Researcher: How does a binder grip a surface where long, positively charged side chains lie among aromatic rings and leucines? It has to accommodate both charged and oily groups while competing with water. That is the problem this DUF4157 domain-containing protein poses for a 90-residue minibinder.

The target sequence is: MRFKGFLLNIPSLWVDGMALFPFILSRRKTPSRYFLNHERIHLKQQLELGLVIFYVWYFVEYLIRLAQYRKHYLAYLHISFEKEAYTHERDLGYLRKRRFCAWWKYL

The starting binder is: QNYPPHEMGTPYYNPELARAYEERKTELFKEVKKRVKKLGLSESEIKKKAKQAYKDEYEEKGYKPISEKDLEKLANEVVIELELEKEDAQ

A model of the two together, with the target as the first chain:
């Protein structure tokens, strides 16, 4: 069972989108079904860890990956939370079958 | 032939056109889902009607005819989303 989140359109957002449980923040007025699925995976991760711990872990992992790859985009793509989300964003049924803390296997 | 300048990696890739194309596809998915949901059909009939709705919209808009593979994928996504909405309401 998934939590859909509350969509907020923020045209001035400095990124295309971000998840801040219980909200999905979108730069675009009509985000795609894949964008929504991606951010809903992040909402689930945030529910599992709590919002504060999620972002602290996210940032620490980002720094580790940045040290490994020395490029922002590669570091971003190798964060475990992002690996899970990008791997499954086009599978709209993923959250029905997702196991607890599935991001763990993407470390 | 309708060449899609929104595809990354092509010599004609245009980020603004890619964004507009994704917005159009998002609106089409929402419209097909809404139209099919109103009919109150069984799951097998939902898929059939979604396929026909997509075919009709592609033809009306003058897009390149949709492949059977893509049509199957899009119709399955409509079925899945309607199932998820039903589960979310419980």
């Amino acid at each position: 069972m998934r939590f859909k989140g509350f969509l907020l359109n923020i045209p001035s957002l400095w990124v295309d989108g971000m998840a801040l449980f219980p909200f999905i923040l979108s730069r675009r007025k009509t985000p795609s079904r894949y964008f929504l699925n991606h951010e809903r995976i992040h909402l689930k991760q945030q529910l599992e860890l709590g919002l504060v711990i999620f972002y602290v872990w996210y940032f620490v992992e980002y720094l580790i990956r940045l040290a490994q790859y020395r490029k922002h985009y590669l570091a971003y793509l190798h964060i475990s939370f992002e690996k899970e989300a990008y791997t499954h964003e086009r599978d709209l049924g993923y959250l029905r079958k997702r196991r607890f803390c599935a991001w763990w296997k993407y470390l | 032939q309708n060449y899609p300048p929104h595809e990354m990696g092509t010599p004609y890739y245009n980020p603004e056109l890619a964004r507009a194309y994704e917005e159009r596809k998002t609106e089409l998915f929402k419209e097909v889902k809404k139209r099919v949901k109103k009919l109150g059909l069984s799951e097998s009939e939902i898929k059939k009607k979604a396929k026909q709705a997509y075919k009709d919209e592609y033809e009306e808009k003058g897009y390149k005819p949709i492949s059977e593979k893509d049509l199957e994928k899009l119709a399955n996504e409509v079925v899945i989303e309607l199932e998820l909405e039903k589960e979310d309401a419980q």

Modeller: All the structures and binding changes here come from computation, not measurement. Each mutant is built on the running best binder and compared with it.

Researcher: Binder Asp88, on the third helix, forms a salt bridge with target Arg2 and rests against target Lys4. What does proline in place of Asp88 do?

Modeller: It is predicted to be very harmful, and no reliable binding arrangement emerges. Proline removes the negative charge and can disturb a helix, either of which may contribute.

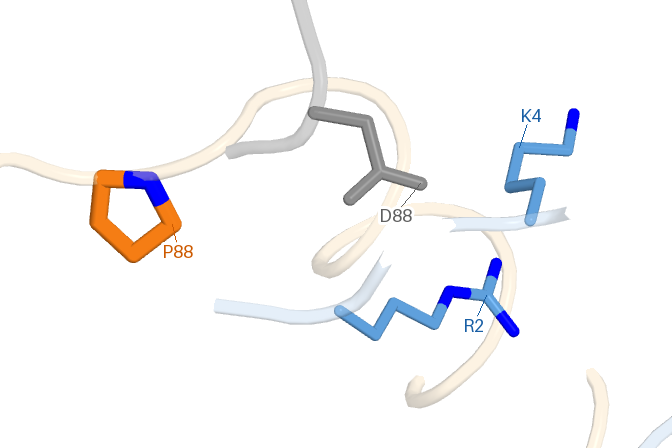
Proline in place of Asp88, overlaid on the earlier pose, with the old side chain gray, the new one orange, and target Arg2 and Lys4 blue. Dashes in these pictures mark polar contacts in a single prediction; the discussion ignores those that don't recur across predictions.

Researcher: And glutamate in place of Asp88, starting from those same contacts?

Modeller: That is also expected to reduce affinity sharply. The binder cannot be placed with confidence. Since glutamate keeps the charge, side-chain length may matter too.

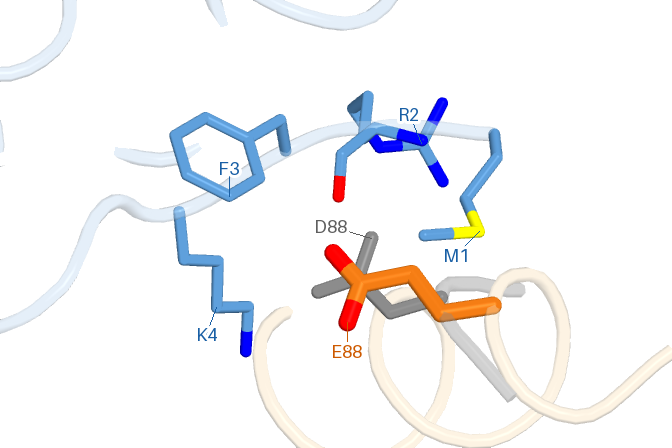
Glutamate in place of Asp88, near target Met1, Arg2, Phe3 and Lys4.

Researcher: On the binder's first helix, Lys25 only grazes target Arg33. What about arginine in place of Lys25?

Modeller: This is predicted to be helpful and becomes the running best. The arginine still only grazes Arg33, but the binder shifts, and its Glu22 now lies against target Ser32 and hydrogen-bonds to it. The benefit may therefore be indirect.

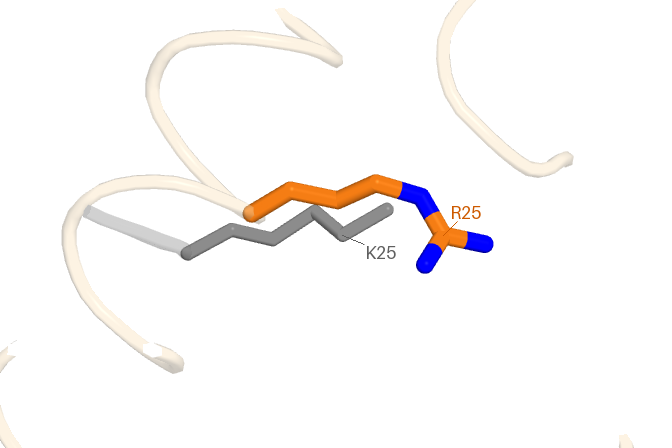
Arginine in place of Lys25, with no target residue near enough to show.

Researcher: Given that contact with target Ser32, how does asparagine in place of Glu22 fare?

Modeller: It is expected to reduce affinity greatly, leaving no dependable model of the complex. Asparagine can hydrogen-bond, but perhaps lacks the necessary reach or charge.

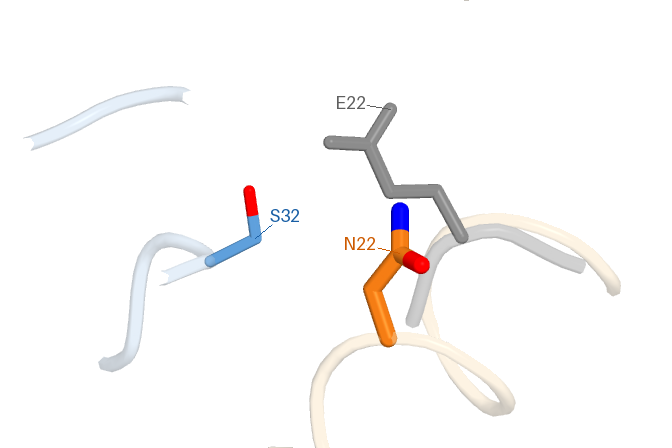
Asparagine in place of Glu22, beside target Ser32.

Researcher: Binder Glu81 and Glu83 pair with target Arg2 and Arg96, respectively. Suppose we have tryptophan in place of Glu81 and aspartate in place of Glu83?

Modeller: The pair is predicted to be harmful. Aspartate keeps the Arg96 bridge, while tryptophan trades the Arg2 bridge for contact with target Arg33, Leu36, Arg40 and Leu92. Binder Glu22 also leaves target Ser32 for Arg90. The added packing apparently fails to compensate, though neither substitution can be blamed alone.

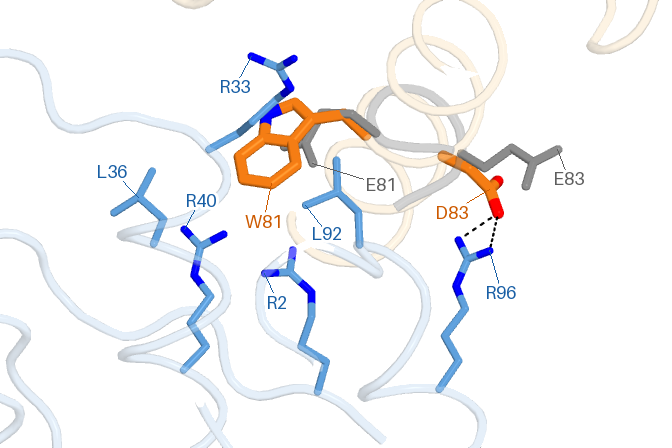
Tryptophan in place of Glu81 and aspartate in place of Glu83, among target Arg2, Arg33, Leu36, Arg40, Leu92 and Arg96.

Researcher: Binder Arg19 lies against the similarly charged target Arg28, and binder Arg25 brushes target Arg33. What about lysine in place of Arg19 with tryptophan in place of Arg25?

Modeller: Together they are expected to reduce affinity. Both new side chains make only glancing contact. Binder Asp88 gains contact with target Lys4, but binder Glu87 loses its salt bridge to target Arg96, which may account for the decline.

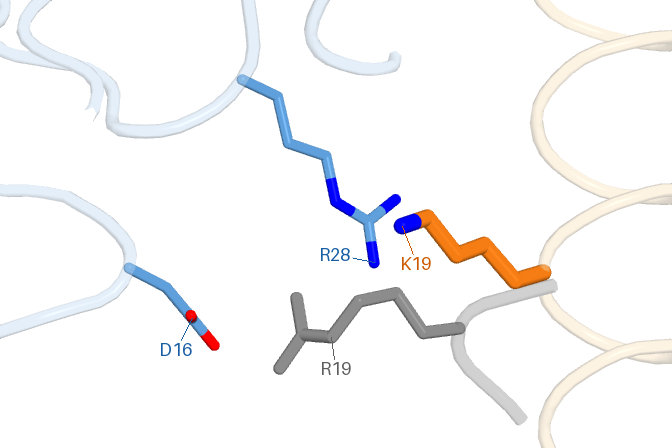
Lysine in place of Arg19, with target Asp16 and Arg28.

Researcher: Back at the hydrogen bond to target Ser32, what comes of arginine in place of Glu22?

Modeller: A strongly harmful effect is predicted, with no trustworthy placement of the binder. Reversing the charge beside an arginine-rich surface plausibly causes repulsion.

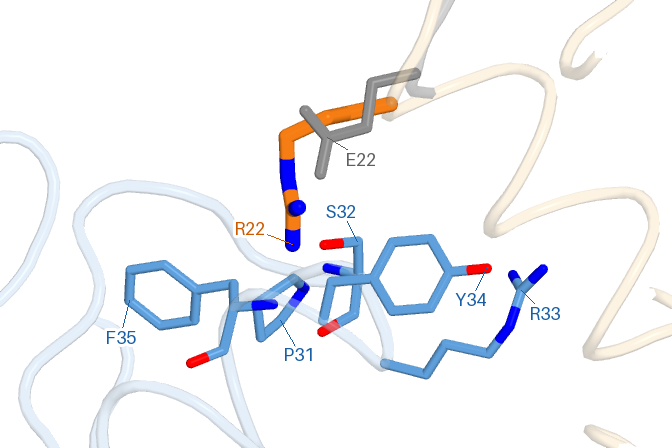
Arginine in place of Glu22, overlaid on the earlier pose beside target Pro31 through Phe35.

Researcher: Phe29, on the binder's first helix, leans on target Arg33. What about glutamate in place of Phe29?

Modeller: It is expected to reduce affinity severely, and the bound arrangement is uncertain. An acid could in principle pair with arginine, but the ring's broad surface seems to matter more here.

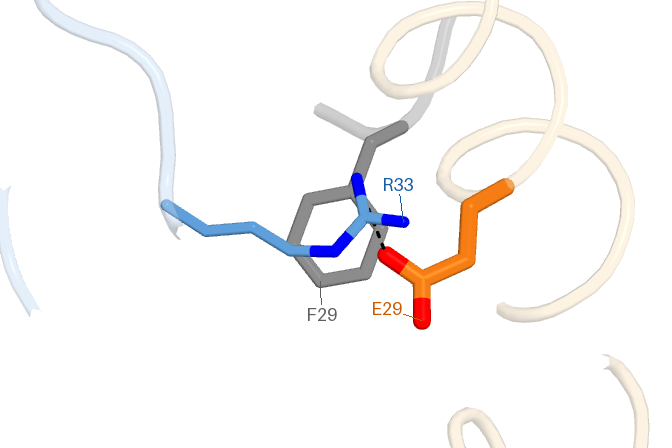
Glutamate in place of Phe29, beside target Arg33.

Researcher: Binder Ile80 touches target Leu92, while binder Asp88 bridges to target Arg2. How do valine in place of Ile80 and alanine in place of Asp88 fare?

Modeller: This mutant is predicted to be very harmful and yields no reliable complex. Losing the aspartate fits the earlier results at position 88, although a smaller side chain at 80 could also cost packing.

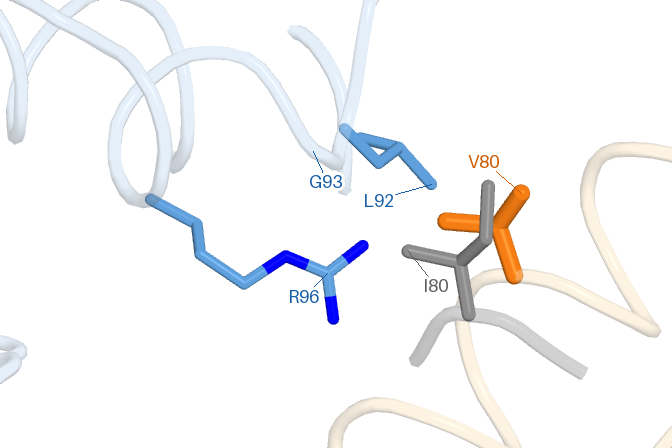
Valine in place of Ile80, near target Leu92, Gly93 and Arg96.

Researcher: What about proline in place of Glu22, the partner of target Ser32?

Modeller: Proline is expected to reduce affinity greatly, with the binder's position unresolved. It removes the carboxylate, as the other substitutions here do, and may also distort the first helix.

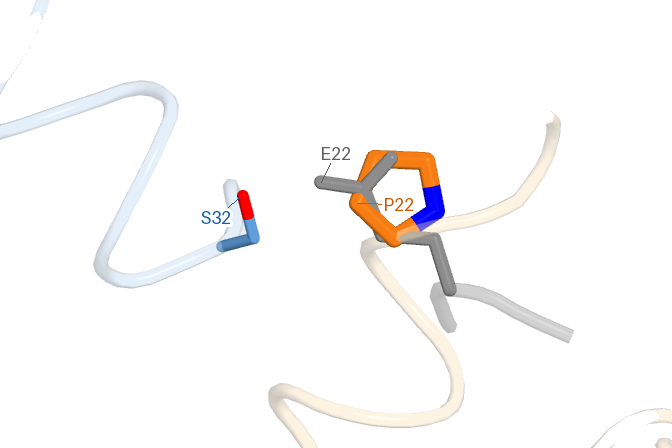
Proline in place of Glu22, overlaid on the earlier pose beside target Ser32.

Researcher: One helical turn along, binder Thr26 also rests on target Ser32. What happens with asparagine in place of Thr26?

Modeller: It is expected to enhance affinity and joins Arg25 in the running best. Asparagine keeps the Ser32 contact and hydrogen-bonds to both the backbone and side chain of target Arg33, probably helped by an amide that can donate and accept. Elsewhere, binder Gln1 and Asn2 gain backbone hydrogen bonds to target Tyr76 and Gly17, respectively, and Asn2 meets target Phe35. Binder Glu22 lets go of Ser32, so that contact alone seems not to explain its sensitivity.

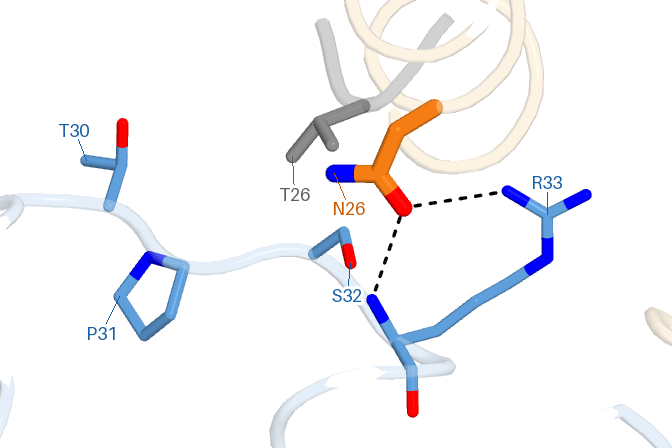
Asparagine in place of Thr26, with target Thr30, Pro31, Ser32 and Arg33.

Researcher: Thr10, in a binder loop, has no lasting target contact, and binder Arg25 hardly reaches target Arg33. What about serine in place of Thr10 and serine in place of Arg25?

Modeller: The combination is predicted to be helpful, and both are carried forward. Ser10 stays free of steady contact, while Ser25 hydrogen-bonds to Arg33 through its backbone and hydroxyl. Binder Glu22 regains target Ser32 and binder Phe29 reaches target Leu92, although target Arg28 loses its packing with binder Arg19 and its bridge to binder Glu23. Ser25 looks the likelier contributor, but its effect is not isolated.

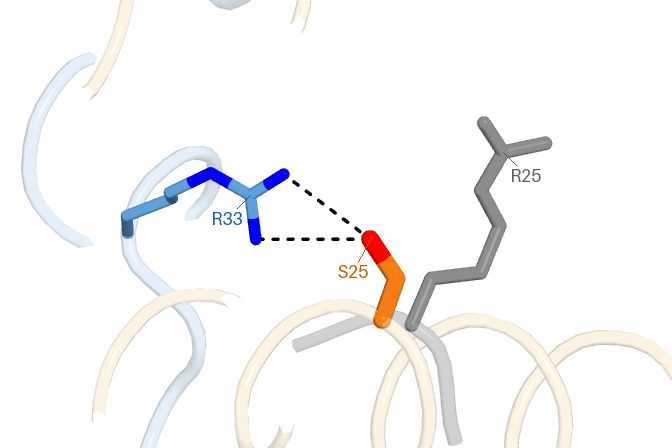
Serine in place of Arg25, beside target Arg33.

Researcher: Binder loop residue Tyr3 sits against target Val15 and Tyr76, its backbone bonded to target Tyr86, whereas binder Met8 has no steady partner. What follows from phenylalanine in place of Tyr3 and alanine in place of Met8?

Modeller: They are expected to reduce affinity sharply. Phenylalanine keeps those contacts and adds a backbone bond to Tyr76, so the local picture offers no explanation. Distant losses may matter: binder Asn26, Phe29 and Glu81 each lose an interaction, with target Arg33, Leu92 and Arg2, respectively.

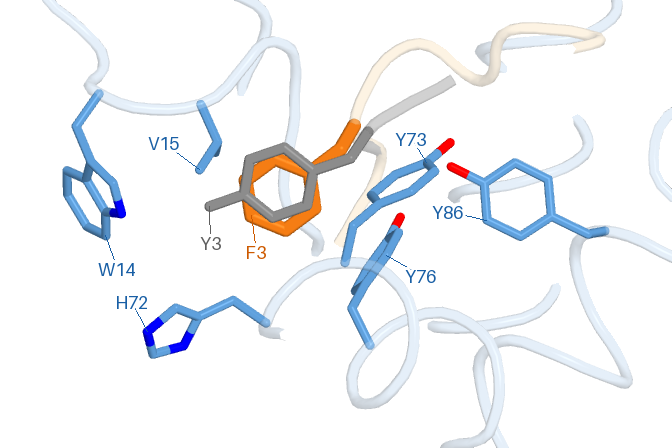
Phenylalanine in place of Tyr3, among target residues including Val15, Tyr76 and Tyr86.

Researcher: With binder Phe29 now touching target Arg33 and Leu92, what does lysine in place of Phe29 do?

Modeller: It is predicted to be highly harmful, and no convincing complex forms. Losing the ring and putting a positive charge near Arg33 probably both count against it.

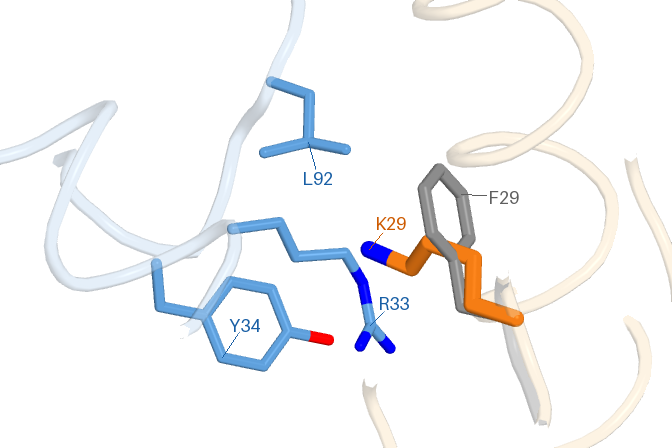
Lysine in place of Phe29, overlaid on the earlier pose near target Arg33, Tyr34 and Leu92.

Researcher: And aspartate in place of Phe29, at that same patch, with valine in place of Met8, which lacks a steady contact?

Modeller: That mutant is expected to reduce affinity greatly. Valine finds no partner, and aspartate touches target Arg33 but not Leu92. The binder shifts, bringing its Asn26 against target Thr30 and Pro31, while its Glu22 loses target Ser32 and its Ser25 loses a bond to Arg33. The missing ring is a plausible cause, given the other mutants at 29.

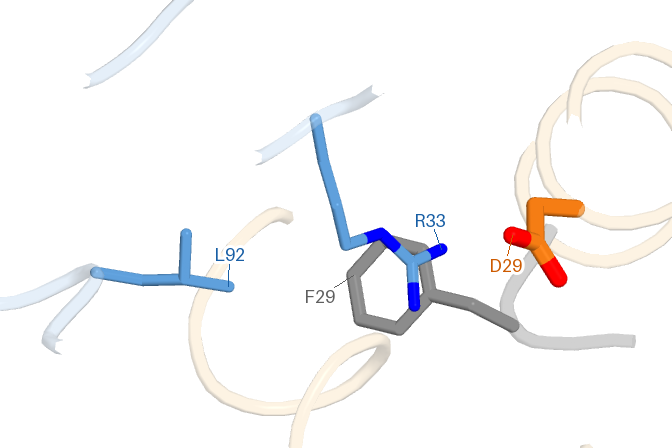
Aspartate in place of Phe29, with target Arg33 and Leu92.

Researcher: Binder Glu7 is a loop residue without a persistent target contact. What about isoleucine in place of Glu7?

Modeller: It is predicted to be harmless but brings no clear gain, so the running best keeps glutamate. Isoleucine makes no steady contact either, which probably explains the indifference.

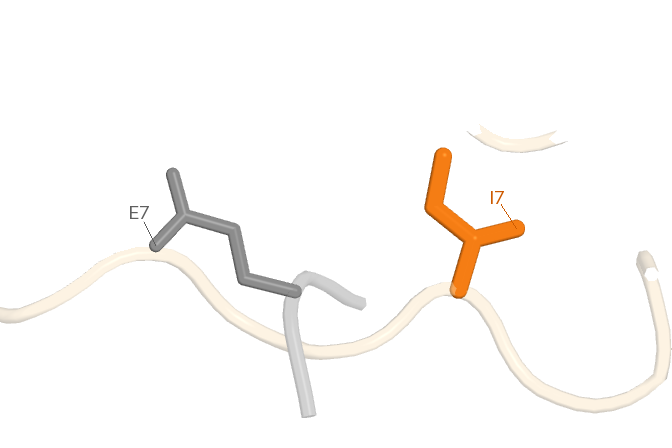
Isoleucine in place of Glu7, with the old binder overlaid on the new pose and no target residue close enough to show.

Researcher: Binder Arg19 remains near target Arg28, and binder Asp88 touches and pairs with target Arg2. What of tryptophan in place of Arg19 plus arginine in place of Asp88?

Modeller: The predicted effect is very harmful. Tryptophan lies on Arg28, while the new arginine meets target Lys4 and approaches target Arg40. In the shifted complex, binder Glu22 gains target Tyr34 and Arg90, but binder Phe29 loses target Leu92, and neither position 81 nor 88 bridges to Arg2. Charge reversal likely contributes, though tryptophan's share is unknown.

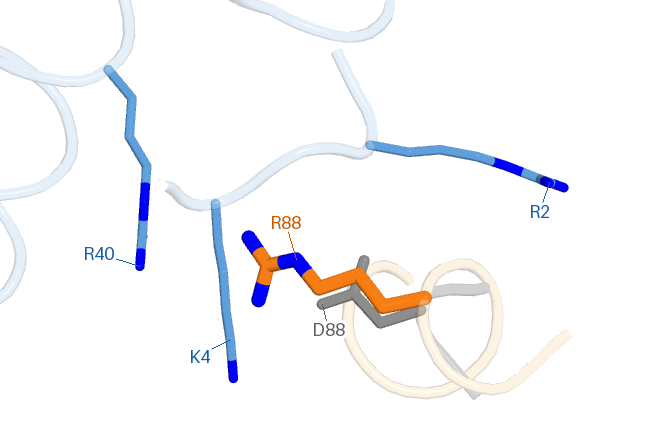
Arginine in place of Asp88, near target Arg2, Lys4 and Arg40.

Researcher: On the third helix, binder Leu84 nestles against target Arg2 and Arg96. How does glutamate in place of Leu84 fare alongside proline in place of Met8, the unengaged loop residue?

Modeller: These are expected to reduce affinity. Proline has no steady contact. Glutamate bridges to target Lys4, but binder Glu81 and Glu83 lose their bridges to Arg2 and Arg96, and binder Phe29 loses target Leu92. Leucine may help position those arginines, although proline could also alter the loop.

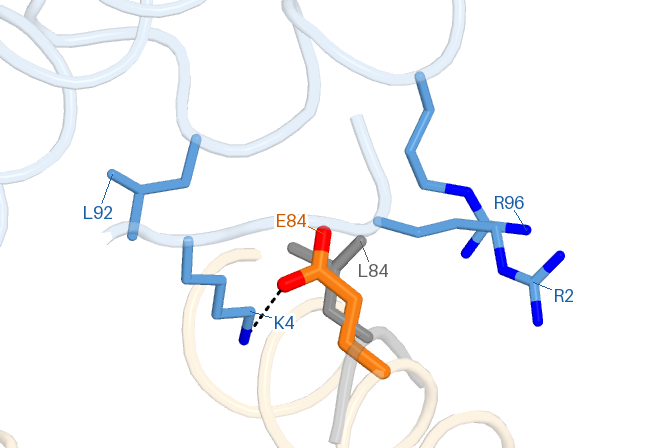
Glutamate in place of Leu84, among target Arg2, Lys4, Leu92 and Arg96.

Researcher: What about leucine in place of Phe29, where the ring meets target Arg33 and Leu92?

Modeller: Leucine is predicted to be very harmful. It keeps only the Arg33 contact, and the binder moves. Binder Glu81 swaps target Arg2 for Leu92, binder Asp88 gains a bridge to target Lys4, and binder Asn26 loses a bond to Arg33. Hydrophobicity alone appears insufficient without the ring's size and shape.

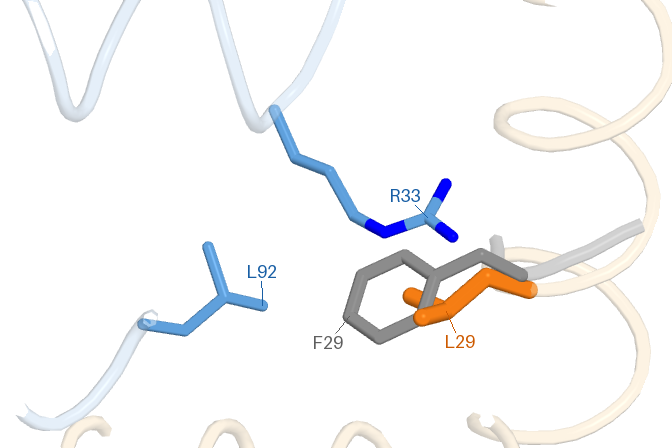
Leucine in place of Phe29, with target Arg33 and Leu92.

Researcher: Which design comes out best overall?

Modeller: It has serine in place of Thr10, serine in place of Lys25 and asparagine in place of Thr26. Together these are expected to enhance affinity greatly over the start, and the interface is modelled with confidence.

Its sequence is: QNYPPHEMGSPYYNPELARAYEERSNELFKEVKKRVKKLGLSESEIKKKAKQAYKDEYEEKGYKPISEKDLEKLANEVVIELELEKEDAQ

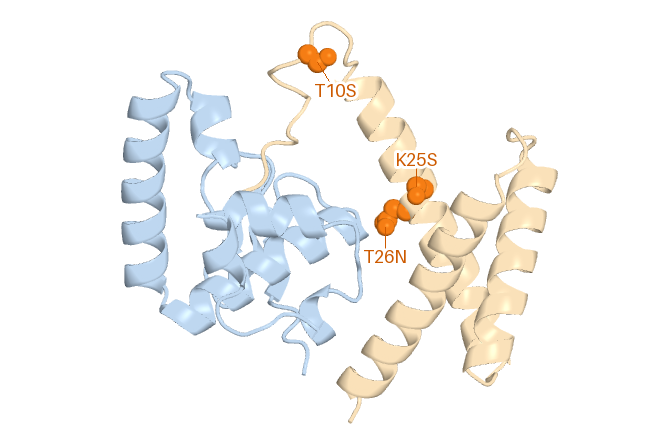
The whole final complex, with the target pale blue, the binder pale orange and side chains that differ from the start as orange spheres.

Researcher: So what does this target want from a binder?

Modeller: On the binder's first helix, the predictions favor glutamate at 22 facing target Arg28 and Ser32, compact hydrogen-bonding side chains at 25 and 26 for target Arg33, and phenylalanine at 29 spanning target Arg33 and Leu92.

On the third helix, they favor acids interspersed with hydrophobic residues. Binder Glu77 pairs with target Arg33, Glu81 and Asp88 with target Arg2, and Glu83 and Glu87 with target Arg96, while binder Ile80 and Leu84 supply packing. The binder's N-terminal loop adds backbone hydrogen bonds and the Tyr3 ring. Several of these roles rest on modelled contacts, without a single substitution to test them.

The predictions argue against replacing binder Glu22, Phe29 or Asp88, especially with a positive charge. Even conservative swaps at 29 and 88 are expected to be costly, and extra acids at 29 or 84 bring no benefit in these mutants, so shape appears to matter alongside charge.